# Remodelling a helical minibinder against a MarR-family regulator

The site considered here poses a mixed chemical problem. Methionine and leucine side chains offer a greasy surface, but arginines stand around it and a loop exposes polar backbone. A binder must therefore bury hydrophobic groups, answer positive charge and satisfy the loop, all from one small helical scaffold. The target is a DNA-binding transcriptional regulator of the MarR family from Actinomycetes, possibly a single domain of it. Every structure and every verdict on binding below is computed; none is measured.

Target sequence: MNEPDEGLGDVLNHITMLLGVVTREYGAPGALSYSRMRLLGTLEEVQPATQHELAQAMLVSDAAVSRMLTALVPEGLVTVEPDPEHARRRLVRLTEKGAAQFHASSTDYATQLEKALTARDFPYERYLRDSIALRDFLATAAGRG

Starting binder, 75 residues: GLTLEDVESPEFFERVAARLDDGLPSPQDLLEAAFDVARRDAGGDAELDERIEDAYAMQSPMVQQRALLSKLREQ

Predicted starting complex, target first:
């Protein structure tokens, strides 16, 4: 039988993989994929942003952001436009359509996850608070301040 | 070559993440290279590409997080 991982890193890896399954298997029809949710959600927090700034915020490569934008721009979910202050810079922004799709998918995902956890008497509020603290600690350690 | 099944596996992640701070290629460089191979193996299949990007978007932050946690333990 499986033994649970005892280290924080191993446990977090398993949690992330399981969340991927939940998103893919139990999301509503038309729900955004995990990678799209990551991009649109990050963009909502950091926009307007260059592709490089978005990649840094997402903790993925510039190439990965470029590939995702190639699909998202024609779908009308984001825009990429010259910076009026610096013509050589291009700024990524979330469109109204992109924001609406992100919020619908995010609400559905969050609802499904919270429902599943509370049905099993999981201490959801404590876990959320501690996870936010961990995120903030790691962000400071990475120099994002 | 590496396929979607390979790069989604916990064994692959552990192998990549175990390469912390000791030279080239870095864990992130190794991750990037492996996913590039998996993308080529997918041959442009939209469903496979989406799953590959999901796996990549999950793993890239975890590789970076593992490296940060490792450095904190070294103090």
């Amino acid at each position: 039988m499986n033994e649970p991982d005892e280290g924080l890193g191993d446990v977090l890896n398993h949690i992330t993989m399981l969340l991927g399954v939940v998103t893919r298997e139990y999301g509503a029809p038309g729900a955004l994929s995990y990678s799209r949710m990551r991009l649109l959600g990050t963009l909502e927090e950091v926009q307007p942003a260059t592709q490089h700034e978005l990649a840094q915020a997402m903790l993925v490569s510039d190439a990965a952001v470029s590939r995702m934008l190639t699909a998202l721009v024609p779908e009308g979910l984001v825009t990429v436009e010259p910076d009026p202050e610096h013509a050589r810079r291009r700024l990524v922004r979330l469109t109204e359509k992109g924001a609406a799709q992100f919020h619908a998918s995010s609400t559905d995902y969050a609802t499904q996850l919270e429902k599943a956890l509370t049905a099993r008497d999981f201490p959801y509020e404590r876990y959320l608070r501690d996870s936010i603290a961990l995120r903030d600690f790691l962000a400071t350690a990475a120099g994002r301040g | 070559g590496l396929t979607l099944e390979d790069v989604e596996s916990p064994e692959f992640f552990e192998r990549v993440a175990a390469r912390l701070d000791d030279g080239l290629p870095s864990p992130q460089d190794l991750l990037e290279a492996a996913f590039d191979v998996a993308r080529r193996d997918a041959g442009g299949d939209a469903e496979l590409d989406e799953r590959i990007e999901d796996a990549y978007a999950m793993q890239s932050p975890m590789v970076q997080q593992r490296a940060l946690l490792s450095k904190l333990r070294e103090q």

Helix 4 of the binder supplies most of the starting interface. Its D54 forms a salt bridge with target R24 and hydrogen bonds around target S35, while E53 pairs with target R67. M58 and M62 lie against target T16, and Y56, S60, P61 and Q64 meet the loop at target L59 to S61. F13 on helix 2 and R39 on helix 3 add contacts at the edges. Each variant is built on the best design so far and replaces it only if predicted to bind better.

1. F13K + E53D in the binder, when compared with the best design so far, is predicted to produce looser binding. F13 packs against target N13, and K13 makes no lasting contact there. D53, one carbon shorter than glutamate, still pairs with target R67. The lost aromatic contact is the visible difference and perhaps the cause, though the two substitutions are not separated.

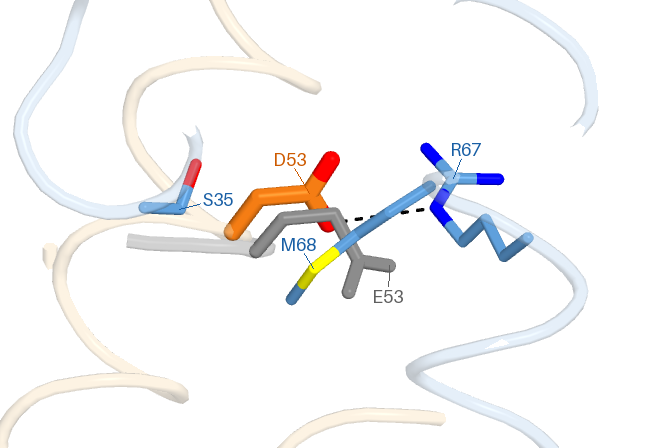
Close-up of E53D near target S35, R67 and M68, with the old side chain in gray, the new one in orange and the target's residues in blue. In every panel, a dashed line is a polar contact in that particular model; the text follows the consensus of the predictions, so the two can differ.

2. The E32Q + M58N + M62T variant binds the target much worse, probably. In the best design so far, M58 lies against target T16, G20 and Y34, and M62 against N13 and T16; E32 only grazes S61. The variant's pose is too uncertain for its contacts to be read. Both methionines give way to smaller, more polar side chains, which probably suit this greasy surface less well.

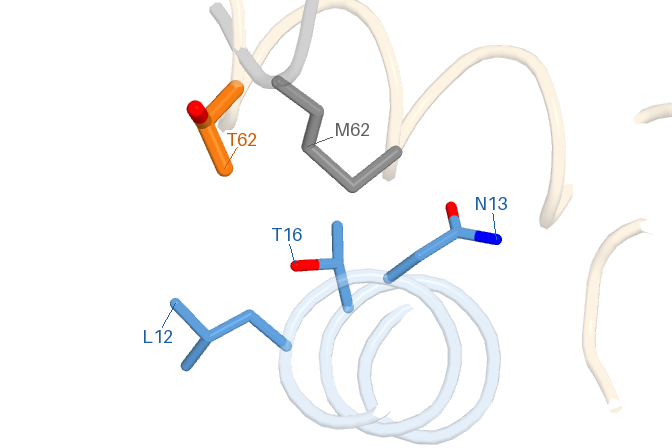
Close-up of M62T, laid onto the earlier design's pose, with target L12, N13 and T16.

3. The short version for E32R + S60R + R73Q: likely much worse binding. The side chain of S60 hydrogen-bonds to the backbone of target L59 and rests on V60, whereas R73 has no lasting contact. Again the new pose cannot be trusted in detail. A long, charged arginine may not fit where a small serine sat, but E32R, which also reverses a charge, could contribute.

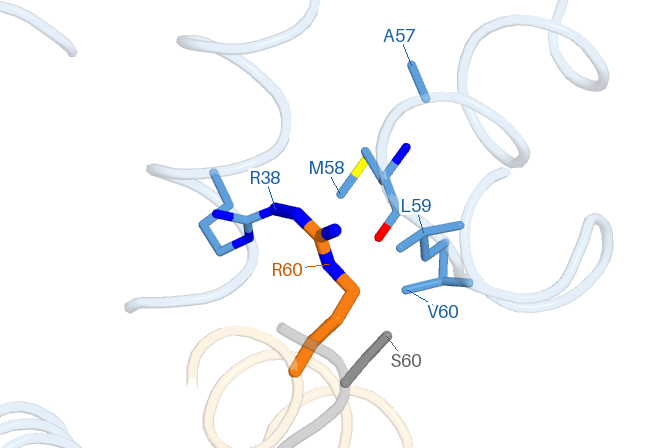
Close-up of S60R with target R38, A57, M58, L59 and V60.

4. P27A + R39K + A57Y in the binder, when compared with the best design so far, is predicted to produce tighter binding. A57, on helix 4, touches target Y34 and S35. Y57 keeps these contacts and the backbone hydrogen bond to R38, reaches M58, V60, A64 and M68, and adds a side-chain hydrogen bond to the backbone of A64. K39 loses packing on target R67, and position 27 touches nothing. The larger aromatic surface plausibly accounts for the gain. All three substitutions are carried forward.

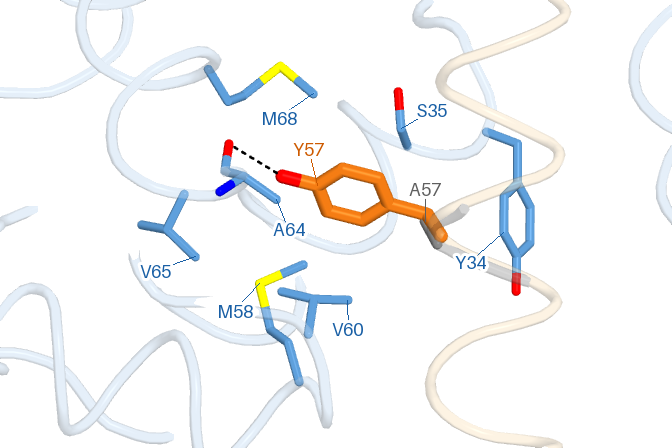
Close-up of A57Y with target Y34, S35, M58, V60, A64, V65 and M68.

5. The F13A + E53I + M62L variant binds the target much worse, probably. F13 packs on target N13; E53 lies loosely near S35, A64, R67 and M68, and M62 near N13 and T16. No reliable pose emerges for the variant. Isoleucine cannot answer the positive charge of target R67, which may matter, but the three substitutions remain entangled.

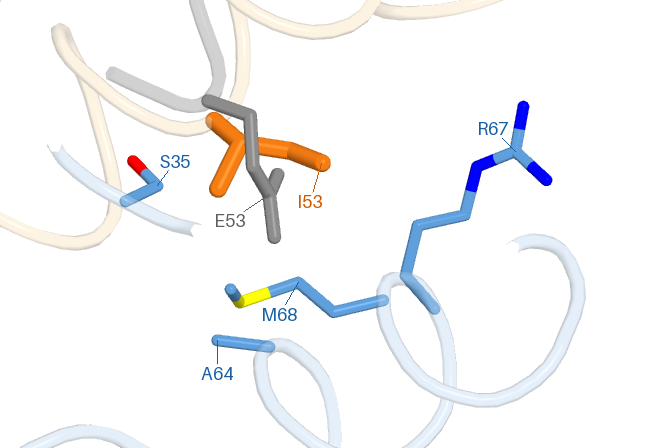
Close-up of E53I with target S35, A64, R67 and M68.

6. The short version for A18S + M58I: likely better binding. M58 packs on target T16, G20 and Y34; I58 keeps T16 and Y34 and exchanges G20 for M17. Position 18, on helix 2, has no lasting contact before or after. Isoleucine keeps the surface hydrophobic, and its branched shape may suit these neighbours, though A18S is not excluded as a contributor. Both substitutions are carried forward.

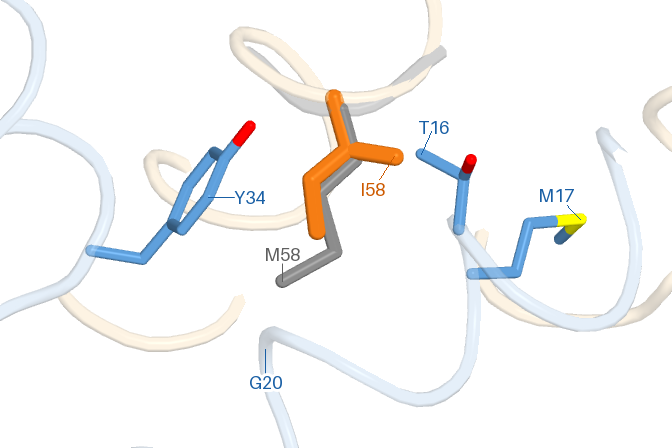
Close-up of M58I with target T16, M17, G20 and Y34.

7. D54N + Y56Q + R66L in the binder, when compared with the best design so far, is predicted to produce much looser binding. D54 pairs with target R24 and hydrogen-bonds around Y34 and S35; Y56 packs on V60 and A64 and hydrogen-bonds to S61; R66 pairs with D10. The new contacts cannot be resolved. Asparagine lacks the negative charge that R24 favours, a likely but unisolated part of the loss.

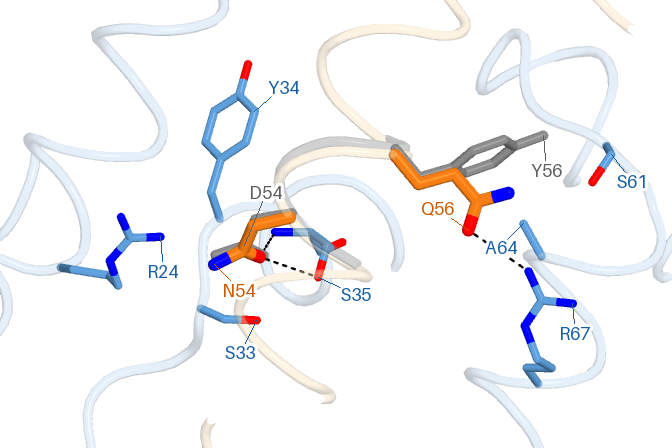
Close-up of D54N and Y56Q with target R24, S33, Y34, S35, S61, A64 and R67.

8. The E11A + D54H variant binds the target much worse, probably. Position 11 touches nothing in either design. H54 packs on target G20 and Y34, but the salt bridge with R24 and the hydrogen bonds to Y34 and S35 are gone, and M62 leaves T16 and M17. Losing the acid opposite R24 is the most plausible reason.

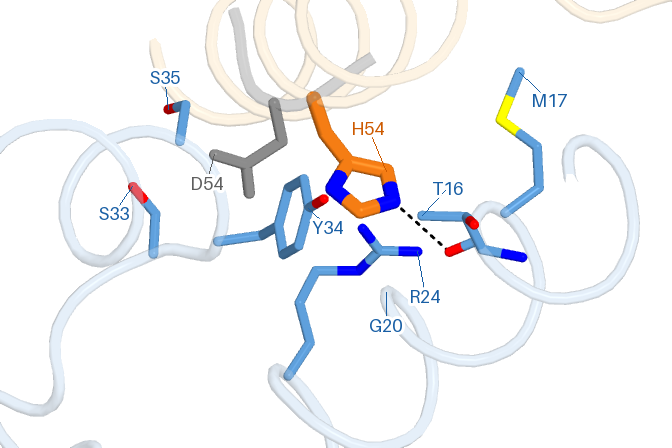
Close-up of D54H with target T16, M17, G20, R24, S33, Y34 and S35.

9. The short version for Y57Q + I58Y: likely worse binding. Q57 still touches target Y34 and S35 and gains a side-chain hydrogen bond to R38, but it gives up M58, V60, A64 and M68. Y58 keeps the contacts of I58 and adds G20. The hydrophobic contact lost at position 57 probably outweighs the polar gain, although I58Y may also cost something.

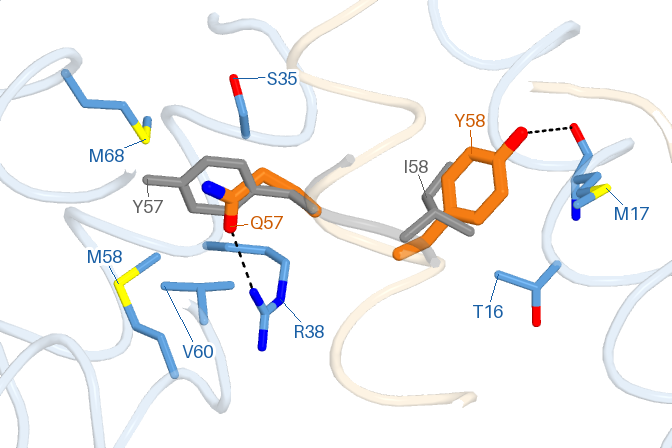
Close-up of Y57Q and I58Y with target T16, M17, S35, R38, M58, V60 and M68.

10. K39R + R73A in the binder, when compared with the best design so far, is predicted to produce tighter binding. K39 sits close to target R67, a like charge. R39 does too, yet it also packs on R67, as it did in the starting design. Position 73 makes no lasting contact. The restored packing may explain the gain, with R73A's share unknown. Both substitutions are carried forward.

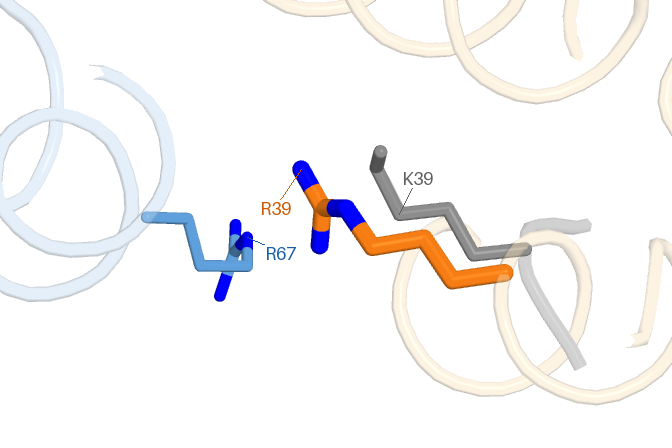
Close-up of K39R with target R67.

11. The F13Y + R39I + E50V variant binds the target much worse, probably. F13 packs on target M17, while Y13 only brushes N13. I39 loses R67, and V50 hardly meets S33, where E50 packed. The whole pose shifts, and the salt bridge between E53 and target R67 breaks. That lost charge pairing is a likely contributor, but the contacts do not show which substitution moves the binder.

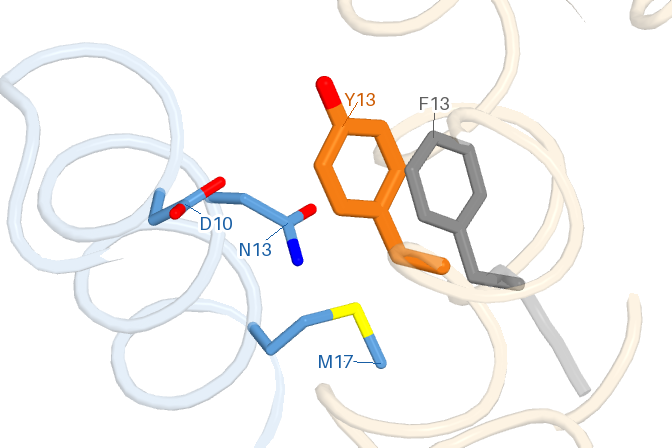
Close-up of F13Y with target D10, N13 and M17.

12. The short version for R39M + E50D + R66A: likely much worse binding. M39 leaves only a trace of contact with target R67, D50 no longer reaches S33, and A66 loses a slight touch on N13. The shorter side chain at position 50 may simply fall short. A new contact between binder L68 and target A142 does not compensate.

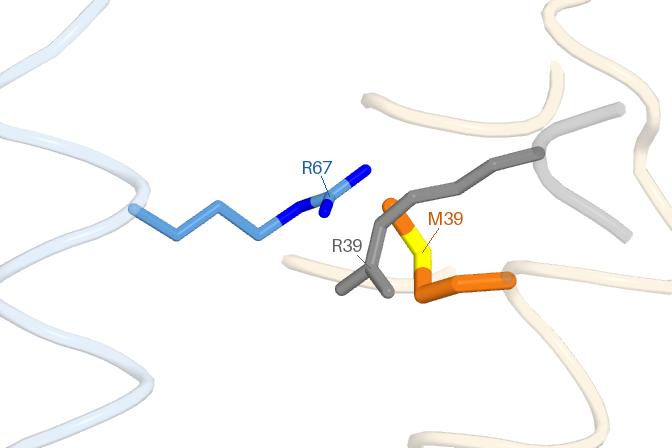
Close-up of R39M with target R67.

13. P10Y + Y57F + Q64Y in the binder, when compared with the best design so far, is predicted to produce equivalent binding. Y10 gains packing on target N13, H14 and M17 and a hydrogen bond to N13. F57 keeps the packing of Y57 but loses the side-chain hydrogen bond to the backbone of A64. Y64 stays against L59 without the hydrogen bond Q64 made. Gains and losses may cancel; the best design so far is retained.

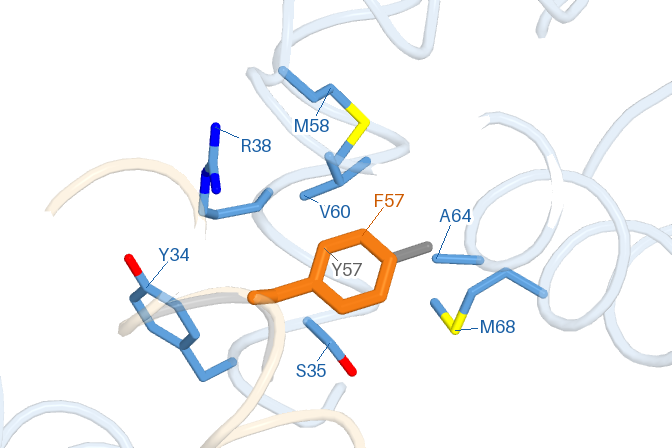
Close-up of Y57F with target Y34, S35, R38, M58, V60, A64 and M68.

14. The R51A + P61A variant binds the target much worse, probably. R51 lies against target R24 despite the like charge, and A51 still touches it. A61 loses most of P61's packing on L59. The pose shifts, and Y56 and Y57 lose hydrogen bonds to S61, R38 and A64. Those losses are a plausible cause, whichever substitution sets them off.

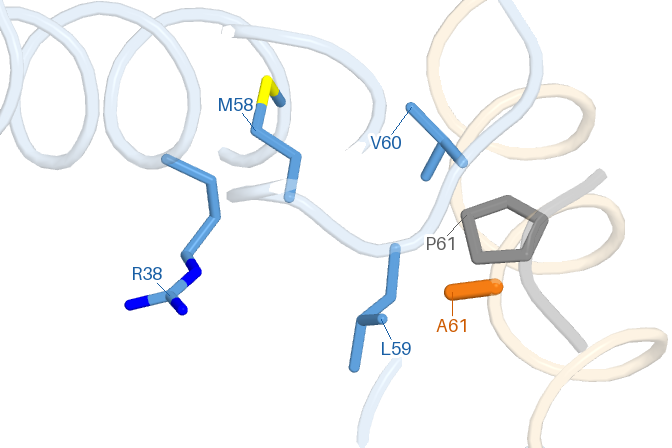
Close-up of P61A with target R38, M58, L59 and V60.

15. The short version for R39K + S60I: likely much worse binding. K39 again gives up packing on target R67. I60 cannot make the side-chain hydrogen bond that S60 makes to the backbone of L59, and it only grazes L59 and V60. Since R39K was also part of a variant predicted to improve binding, the loss of serine's polar group is the likelier cause.

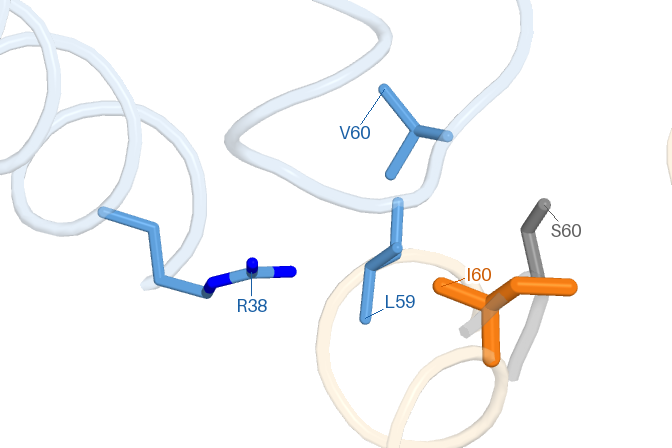
Close-up of S60I with target R38, L59 and V60.

16. R39D + S60W + Q64L in the binder, when compared with the best design so far, is predicted to produce much looser binding. S60 and Q64 both hydrogen-bond to the backbone of target L59, and R39 packs on R67. The new pose is not dependable enough to interpret. Neither tryptophan's bulk nor leucine's lack of polarity looks suited to replacing those loop contacts, but no single substitution can be blamed.

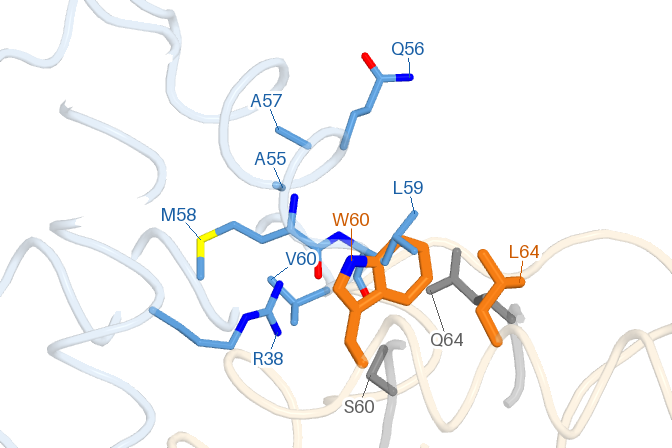
Close-up of S60W and Q64L, laid onto the earlier design's pose, with target R38, A55, Q56, A57, M58, L59 and V60.

17. The E32R + E50Q variant binds the target worse, probably. Q50 keeps its packing on target S33 and gains hydrogen bonds to S33 and S35, so the contact at that position looks richer. Elsewhere, Y56 loses its hydrogen bond to S61 and Q64 its bond to the backbone of L59. The variant also has less negative charge to offer an arginine-rich site, which may weigh against it.

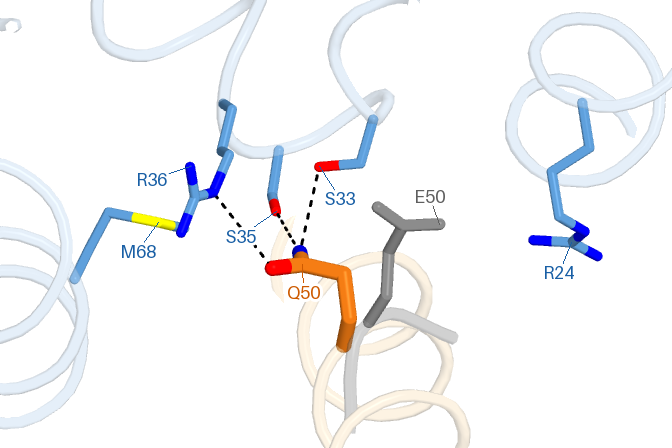
Close-up of E50Q with target R24, S33, S35, R36 and M68.

18. The short version for R39W + R51T + Y57F: likely much worse binding. W39 still packs on target R67, T51 barely reaches R24, and F57 keeps its broad packing without the side-chain hydrogen bond. E53 turns to S35 and M68 and loses its salt bridge with R67. That lost pairing is a plausible reason; Y57F alone seems a weaker suspect, having appeared in a variant predicted to bind equally well.

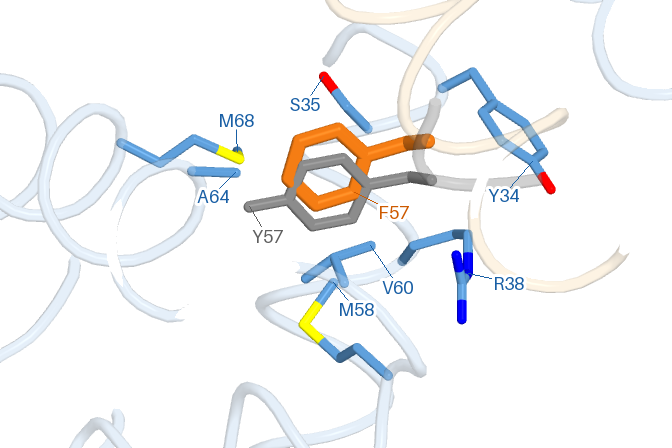
Close-up of Y57F with target Y34, S35, R38, M58, V60, A64 and M68.

The overall best is the design reached in the tenth trial. It carries A18S, P27A, A57Y, M58I and R73A, has arginine again at position 39, and is predicted to bind far better than the starting design.

Final binder: GLTLEDVESPEFFERVASRLDDGLPSAQDLLEAAFDVARRDAGGDAELDERIEDAYYIQSPMVQQRALLSKLAEQ

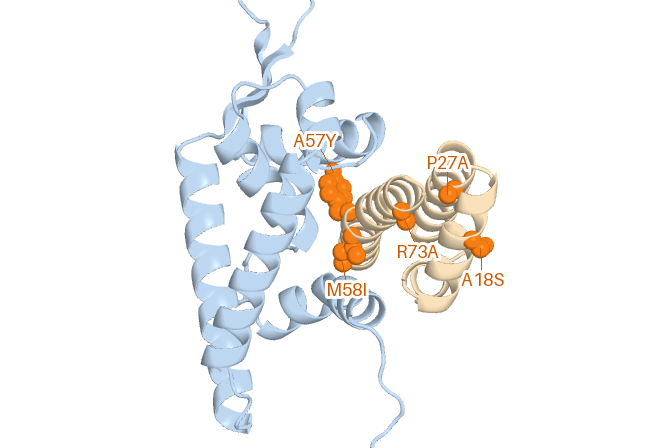
The whole final complex, with the target in pale blue, the binder in pale orange and the side chains that differ from the start as orange spheres.

What this target wants, according to the predictions, is a helix 4 that combines acid, grease and small polar groups in a fixed order. Position 54 favours aspartate facing target R24; both replacements, asparagine and histidine, came in much weaker variants. Position 53 favours an acid for R67. Position 57 favours a broad aromatic, with tyrosine or phenylalanine preferable to glutamine, and position 58 a hydrophobic side chain such as isoleucine rather than asparagine. Methionine at 62 and proline at 61 are best kept.

Against the loop, position 60 favours serine: arginine, isoleucine and tryptophan all accompanied large predicted losses. Y56 is also worth keeping, while position 64 may accept tyrosine. At the edges, the predictions favour phenylalanine at 13, glutamate at 50 and arginine at 39, though lysine at 39 remains ambiguous.

The things to avoid are losing the acids opposite the arginines, placing polar groups on the methionine-rich surface and crowding the loop. Most of these substitutions were tested together, so the lessons are tendencies, and the contacts leave the effects of A18S, P27A and R73A unexplained.